Client: What surface does the binder cover on this target, a bacterial 5-formyltetrahydrofolate cyclo-ligase?

Consultant: It covers loops and the neighbouring helices and strands, where tyrosines and other hydrophobic side chains lie among arginines and exposed backbone. All structures here are computed, and each binding change comes from a model's assessment of the variant's interface, with nothing measured.

Client: The target sequence is: MEADLSPVADKATWRKRLRQLRASPEQKVEQQIVAGLKAFLDQRAGLFLFYRAMRTEISLDALAEQLGWRRFATTRTPQSGVLTVHSSAGPMEQHPYGYAQPVAGAAEISIDRISVALVPGLAFDLKGNRLGQGVGYYDELLTRVPDDCLRVGVITDEFIFPELPTEPHDVSMTHIASESGVTAIGELPT

The starting minibinder is: MKTRRDLFYEAYEEYAREGEGSFLDVLKEVVEEYVEENGSDFDAKEFLSLFEDVDDEELPEFFR

The first round swaps L50M and E61D in the binder. What happens?

Consultant: The pair is predicted to be harmful. Met50, in the binder's third helix, keeps leucine's contacts with target Arg19 and Gly134. In the fourth helix, Asp61 retains the salt bridge to target Arg55 and adds one to Arg22, but loses the Met54 contact and the hydrogen bond to Gln133. Extra charge pairing may not repay that lost fit. The starting design remains the running best.

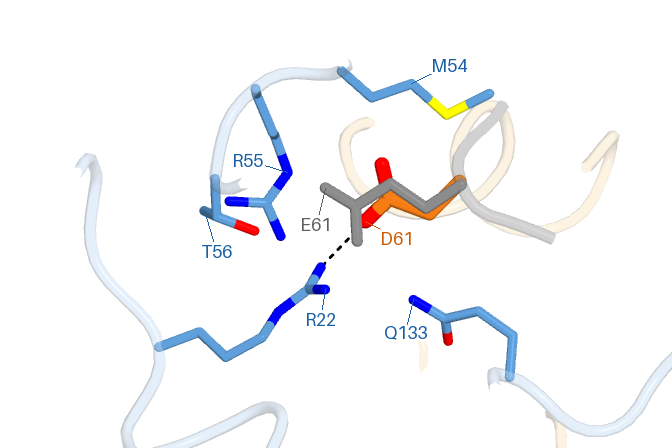
E61D near target Arg22, Met54, Arg55 and Gln133, with the old side chain gray, the new one orange and target residues blue. These views use one predicted model apiece and draw its polar contacts as dashes; a bond that most other predictions lack is treated as absent in the text.

Client: What about P60G with R64H?

Consultant: Together they are predicted to be helpful. Pro60 rests against target Met54, Tyr97 and Tyr99, whereas Gly60 forms a backbone-to-backbone hydrogen bond with Tyr97, using an amide hydrogen that proline lacks. At the binder's tip, His64 trades arginine's salt bridge with target Glu57 for a hydrogen bond, reaches Tyr99 and Pro120, and bonds through its backbone to Arg130. Either swap could be responsible, and both enter the running best.

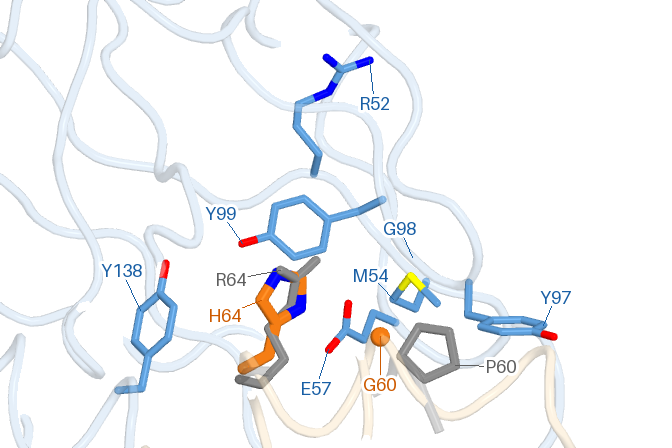
R64H and P60G with target Met54, Glu57, Tyr97, Tyr99 and Tyr138.

Client: And F62Q with F63I?

Consultant: This is predicted to be very harmful, and the model cannot place the binder reliably. In the running best, Phe62 lies against target Arg19, Gln133 and Val135, and Phe63 against Thr77, Tyr99 and Tyr137. A polar amide and a smaller branched chain probably cannot replace those broad rings, though there are no dependable new contacts to check.

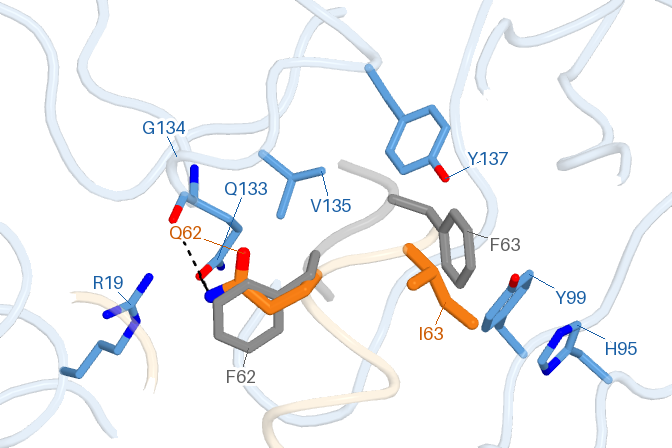
F63I and F62Q beside target Arg19, Tyr99, Gln133, Val135 and Tyr137.

Client: How do G60K and F62L fare?

Consultant: They too are predicted to be severely harmful, again leaving the binder's position uncertain. Lysine adds bulk where Gly60 approaches target Tyr97, and leucine removes the ring beside Gln133 and Val135. Both this round and the previous one replace Phe62, which suggests it matters without isolating it.

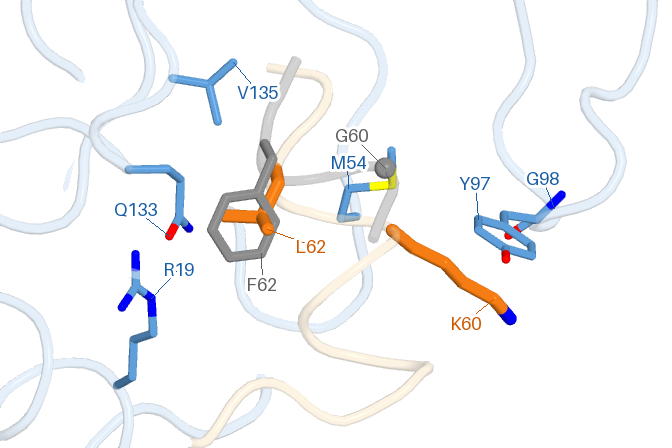
F62L and G60K among target Arg19, Tyr97, Gln133 and Val135.

Client: What do R5M and F8H do in the first helix?

Consultant: The combination is predicted to be helpful and is carried forward. Met5 loses arginine's hydrogen bond to the backbone of target Gly81 but still lies along Val135, Gly136, Tyr137 and Glu140, so that site may mainly need a long side chain. His8 keeps phenylalanine's contacts with Val135 and Tyr137 and adds a hydrogen bond to Tyr137, plausibly because its ring is both flat and polar.

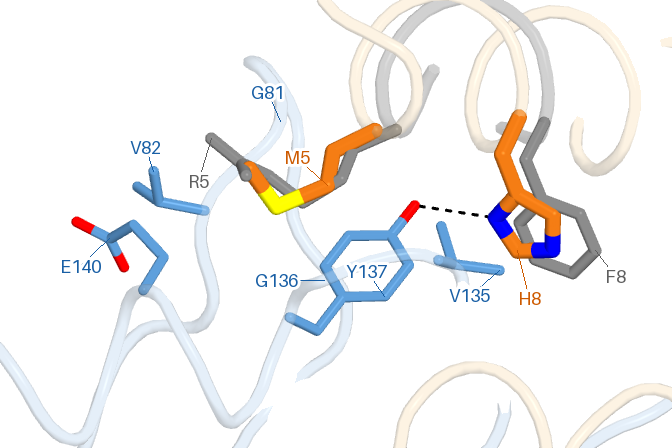
R5M and F8H with target Gly81, Val135, Tyr137 and Glu140.

Client: Next come D56E and H64R.

Consultant: That pairing is predicted to be strongly harmful. Glu56, in the fourth helix, only grazes target Tyr97, which aspartate sits against. Arg64 regains the salt bridge with target Glu57 but loses Pro120 and the backbone bond to Arg130, while binder His8 parts from Tyr137. The compact histidine may seat the tip better.

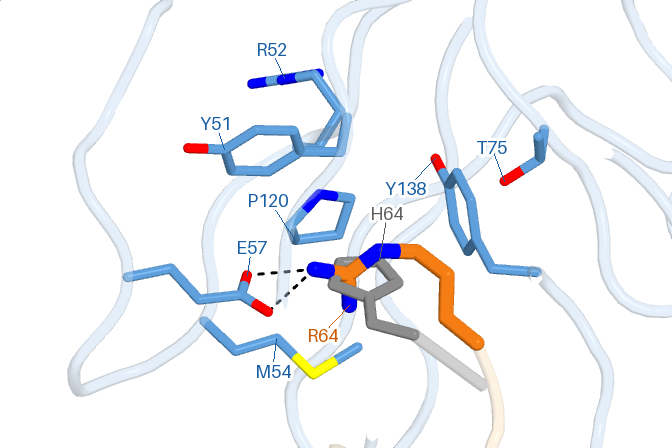
H64R near target Tyr51, Met54, Glu57, Pro120 and Tyr138.

Client: What about L59F with E61D?

Consultant: These are predicted to be harmful. Phe59, also in the fourth helix, simply keeps leucine's contact with target Tyr97. Glu61 at this stage pairs with target Arg19 and touches Met54, while Asp61 gives up both for a salt bridge with Arg55. As before, aspartate may be too short to cover Met54.

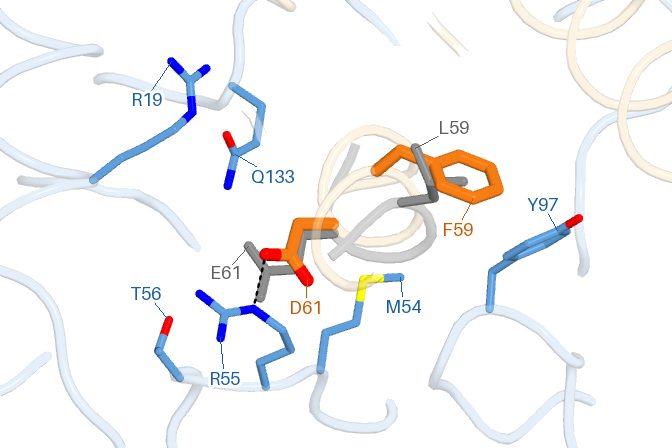
E61D and L59F with target Arg19, Met54, Arg55 and Tyr97.

Client: And L50R with E61Q?

Consultant: The effect is predicted to be very harmful. Arg50 adds a hydrogen bond to the backbone of target Gly134, but brings a positive charge close to Arg15. Gln61 bonds to target Gln133 while losing Arg19 and Met54. Repulsion and lost contact could both contribute.

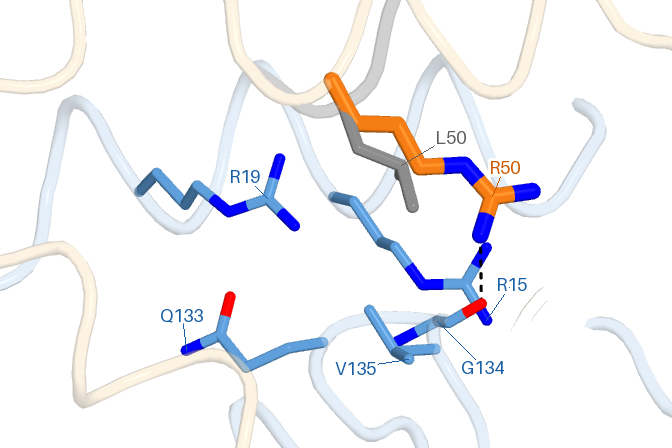
L50R beside target Arg15, Arg19 and Gly134.

Client: How does Y12F with H64R turn out?

Consultant: It is predicted to be markedly harmful. In the first helix, Phe12 still touches target His95 and Tyr97, but lacks the hydroxyl that bonds to His95. Arg64 again forms a salt bridge with Glu57 and loses Pro120 and Arg130, this time Tyr51 as well. Similar losses alongside different partner swaps strengthen the case for histidine.

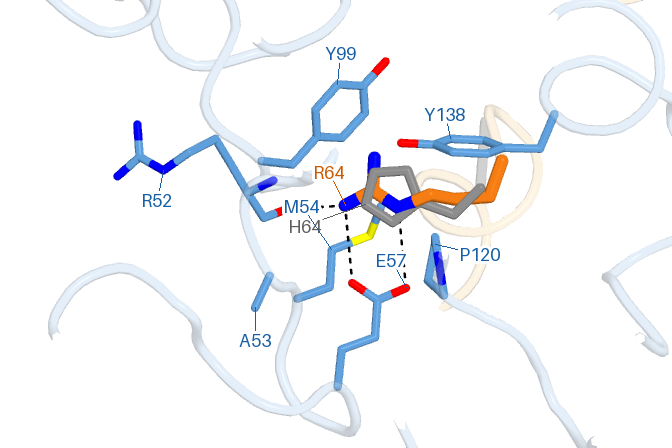
H64R with target Arg52, Met54, Glu57, Pro120 and Tyr138.

Client: What happens with R4L and L50Y?

Consultant: They are predicted to be highly harmful, and no trustworthy binding arrangement emerges. Leucine cannot make the hydrogen bond that Arg4, in the first helix, offers the backbone of target Gly134. Tyrosine may also crowd the spot where Leu50 meets that same glycine, but both explanations are conjecture.

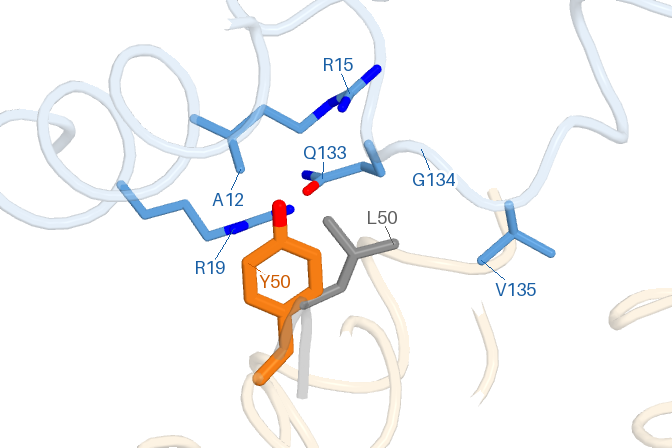
L50Y near target Arg15, Arg19, Gly134 and Val135.

Client: And Y12E with F63W?

Consultant: This pair is predicted to be harmless, with no real gain, so the running best stays. Glu12 loses target His95 but hydrogen-bonds to Tyr97. Trp63 keeps phenylalanine's contacts with target Thr77, Pro78, Tyr99 and Tyr137, and adds a hydrogen bond to Tyr99. That site seems to have room for a larger ring, although a gain and a loss could be cancelling.

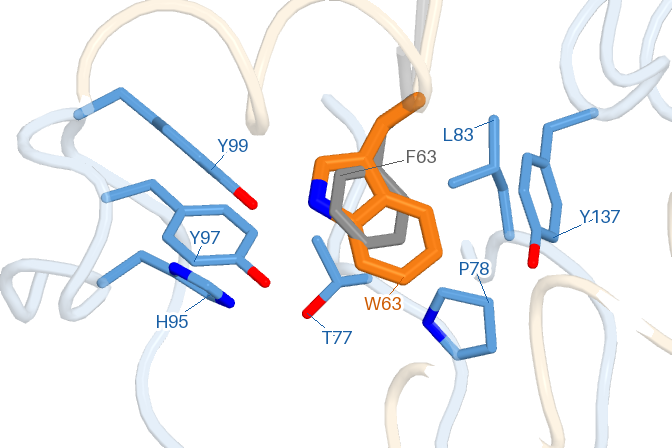
F63W among target Thr77, Pro78, Tyr99 and Tyr137.

Client: What about D6E with E61L?

Consultant: The two are predicted to be helpful, and both join the running best. Asp6, in the first helix, only brushes target Ser80 and Gly81, and Glu6 makes no lasting contact. Leu61 gives up the Arg19 salt bridge but nestles against target Met54, Glu57 and Gln133. A hydrophobic side chain plausibly suits the methionine and removes a negative charge near Glu57. Binder Tyr9 also gains hydrogen bonds to the backbone of target Gln79 and Ser80, so leucine cannot take sole credit.

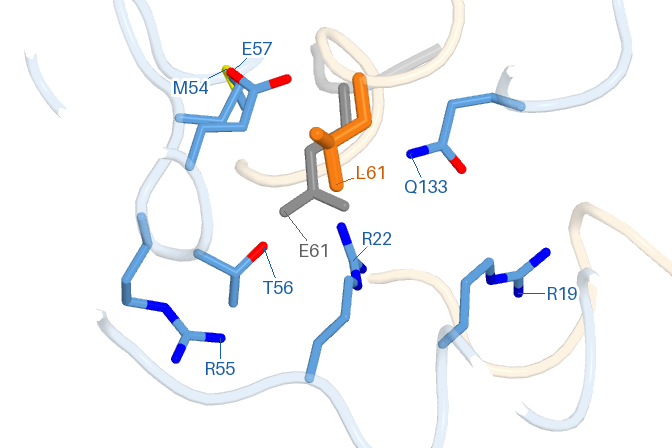
E61L with target Arg19, Met54, Glu57 and Gln133.

Client: How about D56M with L61Y?

Consultant: That change is predicted to be harmful. Met56 makes firmer contact with target Tyr97 than aspartate does. Tyr61 keeps leucine's partners, reaches target Arg22 and hydrogen-bonds to Thr56 and the backbone of Arg55. These local gains do not explain the outcome, though binder Tyr9 loses its hold on target Ser80 and Tyr137, hinting that added bulk shifts the binder.

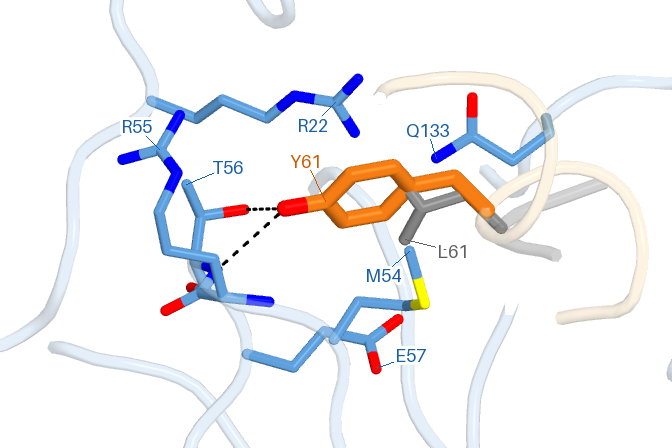
L61Y beside target Arg22, Met54, Arg55, Thr56 and Gln133.

Client: And V54A with E58R?

Consultant: This round is predicted to be very harmful. Binder position 54, in a loop, has no stable target contact with either side chain. In the fourth helix, Glu58 forms a salt bridge with target Arg55, whereas Arg58 loses it and sits against the like-charged Arg19. Charge reversal is the likelier cause, though alanine could also loosen the binder's own fold.

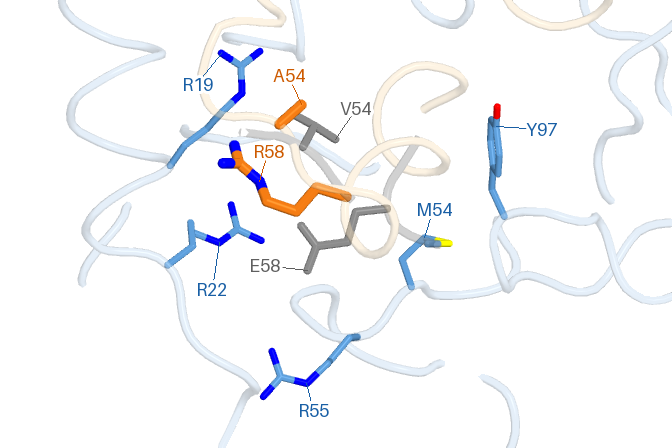
E58R and V54A with target Arg19, Arg22 and Arg55.

Client: What do E57D and L61I do?

Consultant: They are predicted to be harmless, leaving things about level, and are not carried forward. Binder position 57, in the fourth helix, only skims the target around Met54 and Tyr97 with either acid. Ile61 keeps leucine's contacts with target Met54, Glu57 and Gln133, suggesting that either branched shape fits.

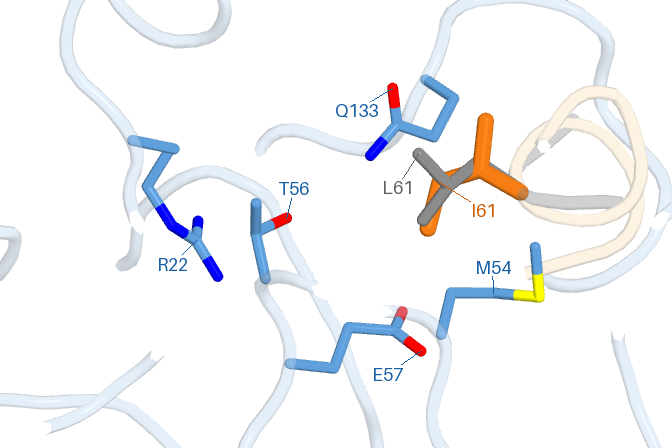
L61I near target Met54, Glu57 and Gln133.

Client: Which design is best overall?

Consultant: The one carrying R5M, D6E, F8H, P60G, E61L and R64H. Its predicted interface is confident and far better than the starting one.

Its sequence is: MKTRMELHYEAYEEYAREGEGSFLDVLKEVVEEYVEENGSDFDAKEFLSLFEDVDDEELGLFFH

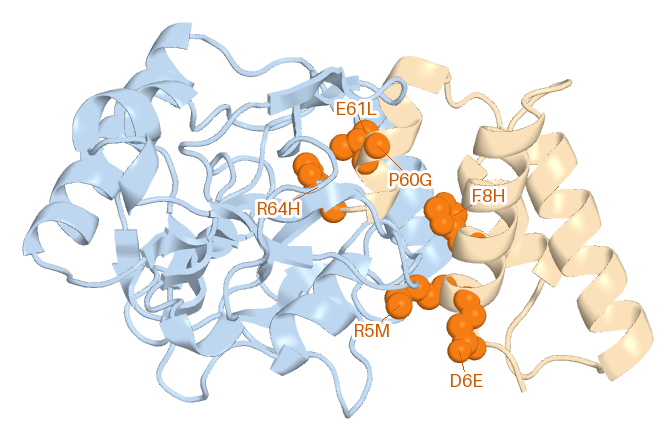
The whole final complex, with the target pale blue, the binder pale orange and side chains that differ from the start as orange spheres.

Client: So what does this target want from a binder?

Consultant: The predictions favor an interface carried by the binder's first helix and its C-terminal end, though paired swaps make each preference an inference. In the first helix, they favor a long uncharged Met5 and a polar ring at 8 beside target Val135 and Tyr137, with Tyr9 and Tyr12 supplying both surface contact and hydrogen bonds.

Toward the other end, they favor Leu50 by target Gly134, an acid at 58 for Arg55, and Gly60 against the Tyr97 backbone. Position 61 suits leucine or isoleucine beside Met54, positions 62 and 63 suit aromatic rings, and His64 fits among target Tyr51, Glu57 and Pro120.

They argue against arginine at 50 or 58, near the target's own arginines, against aspartate or tyrosine at 61, against losing the rings at 62 and 63, and against restoring Arg64. An added salt bridge or hydrogen bond is not expected to help if it costs the surrounding fit.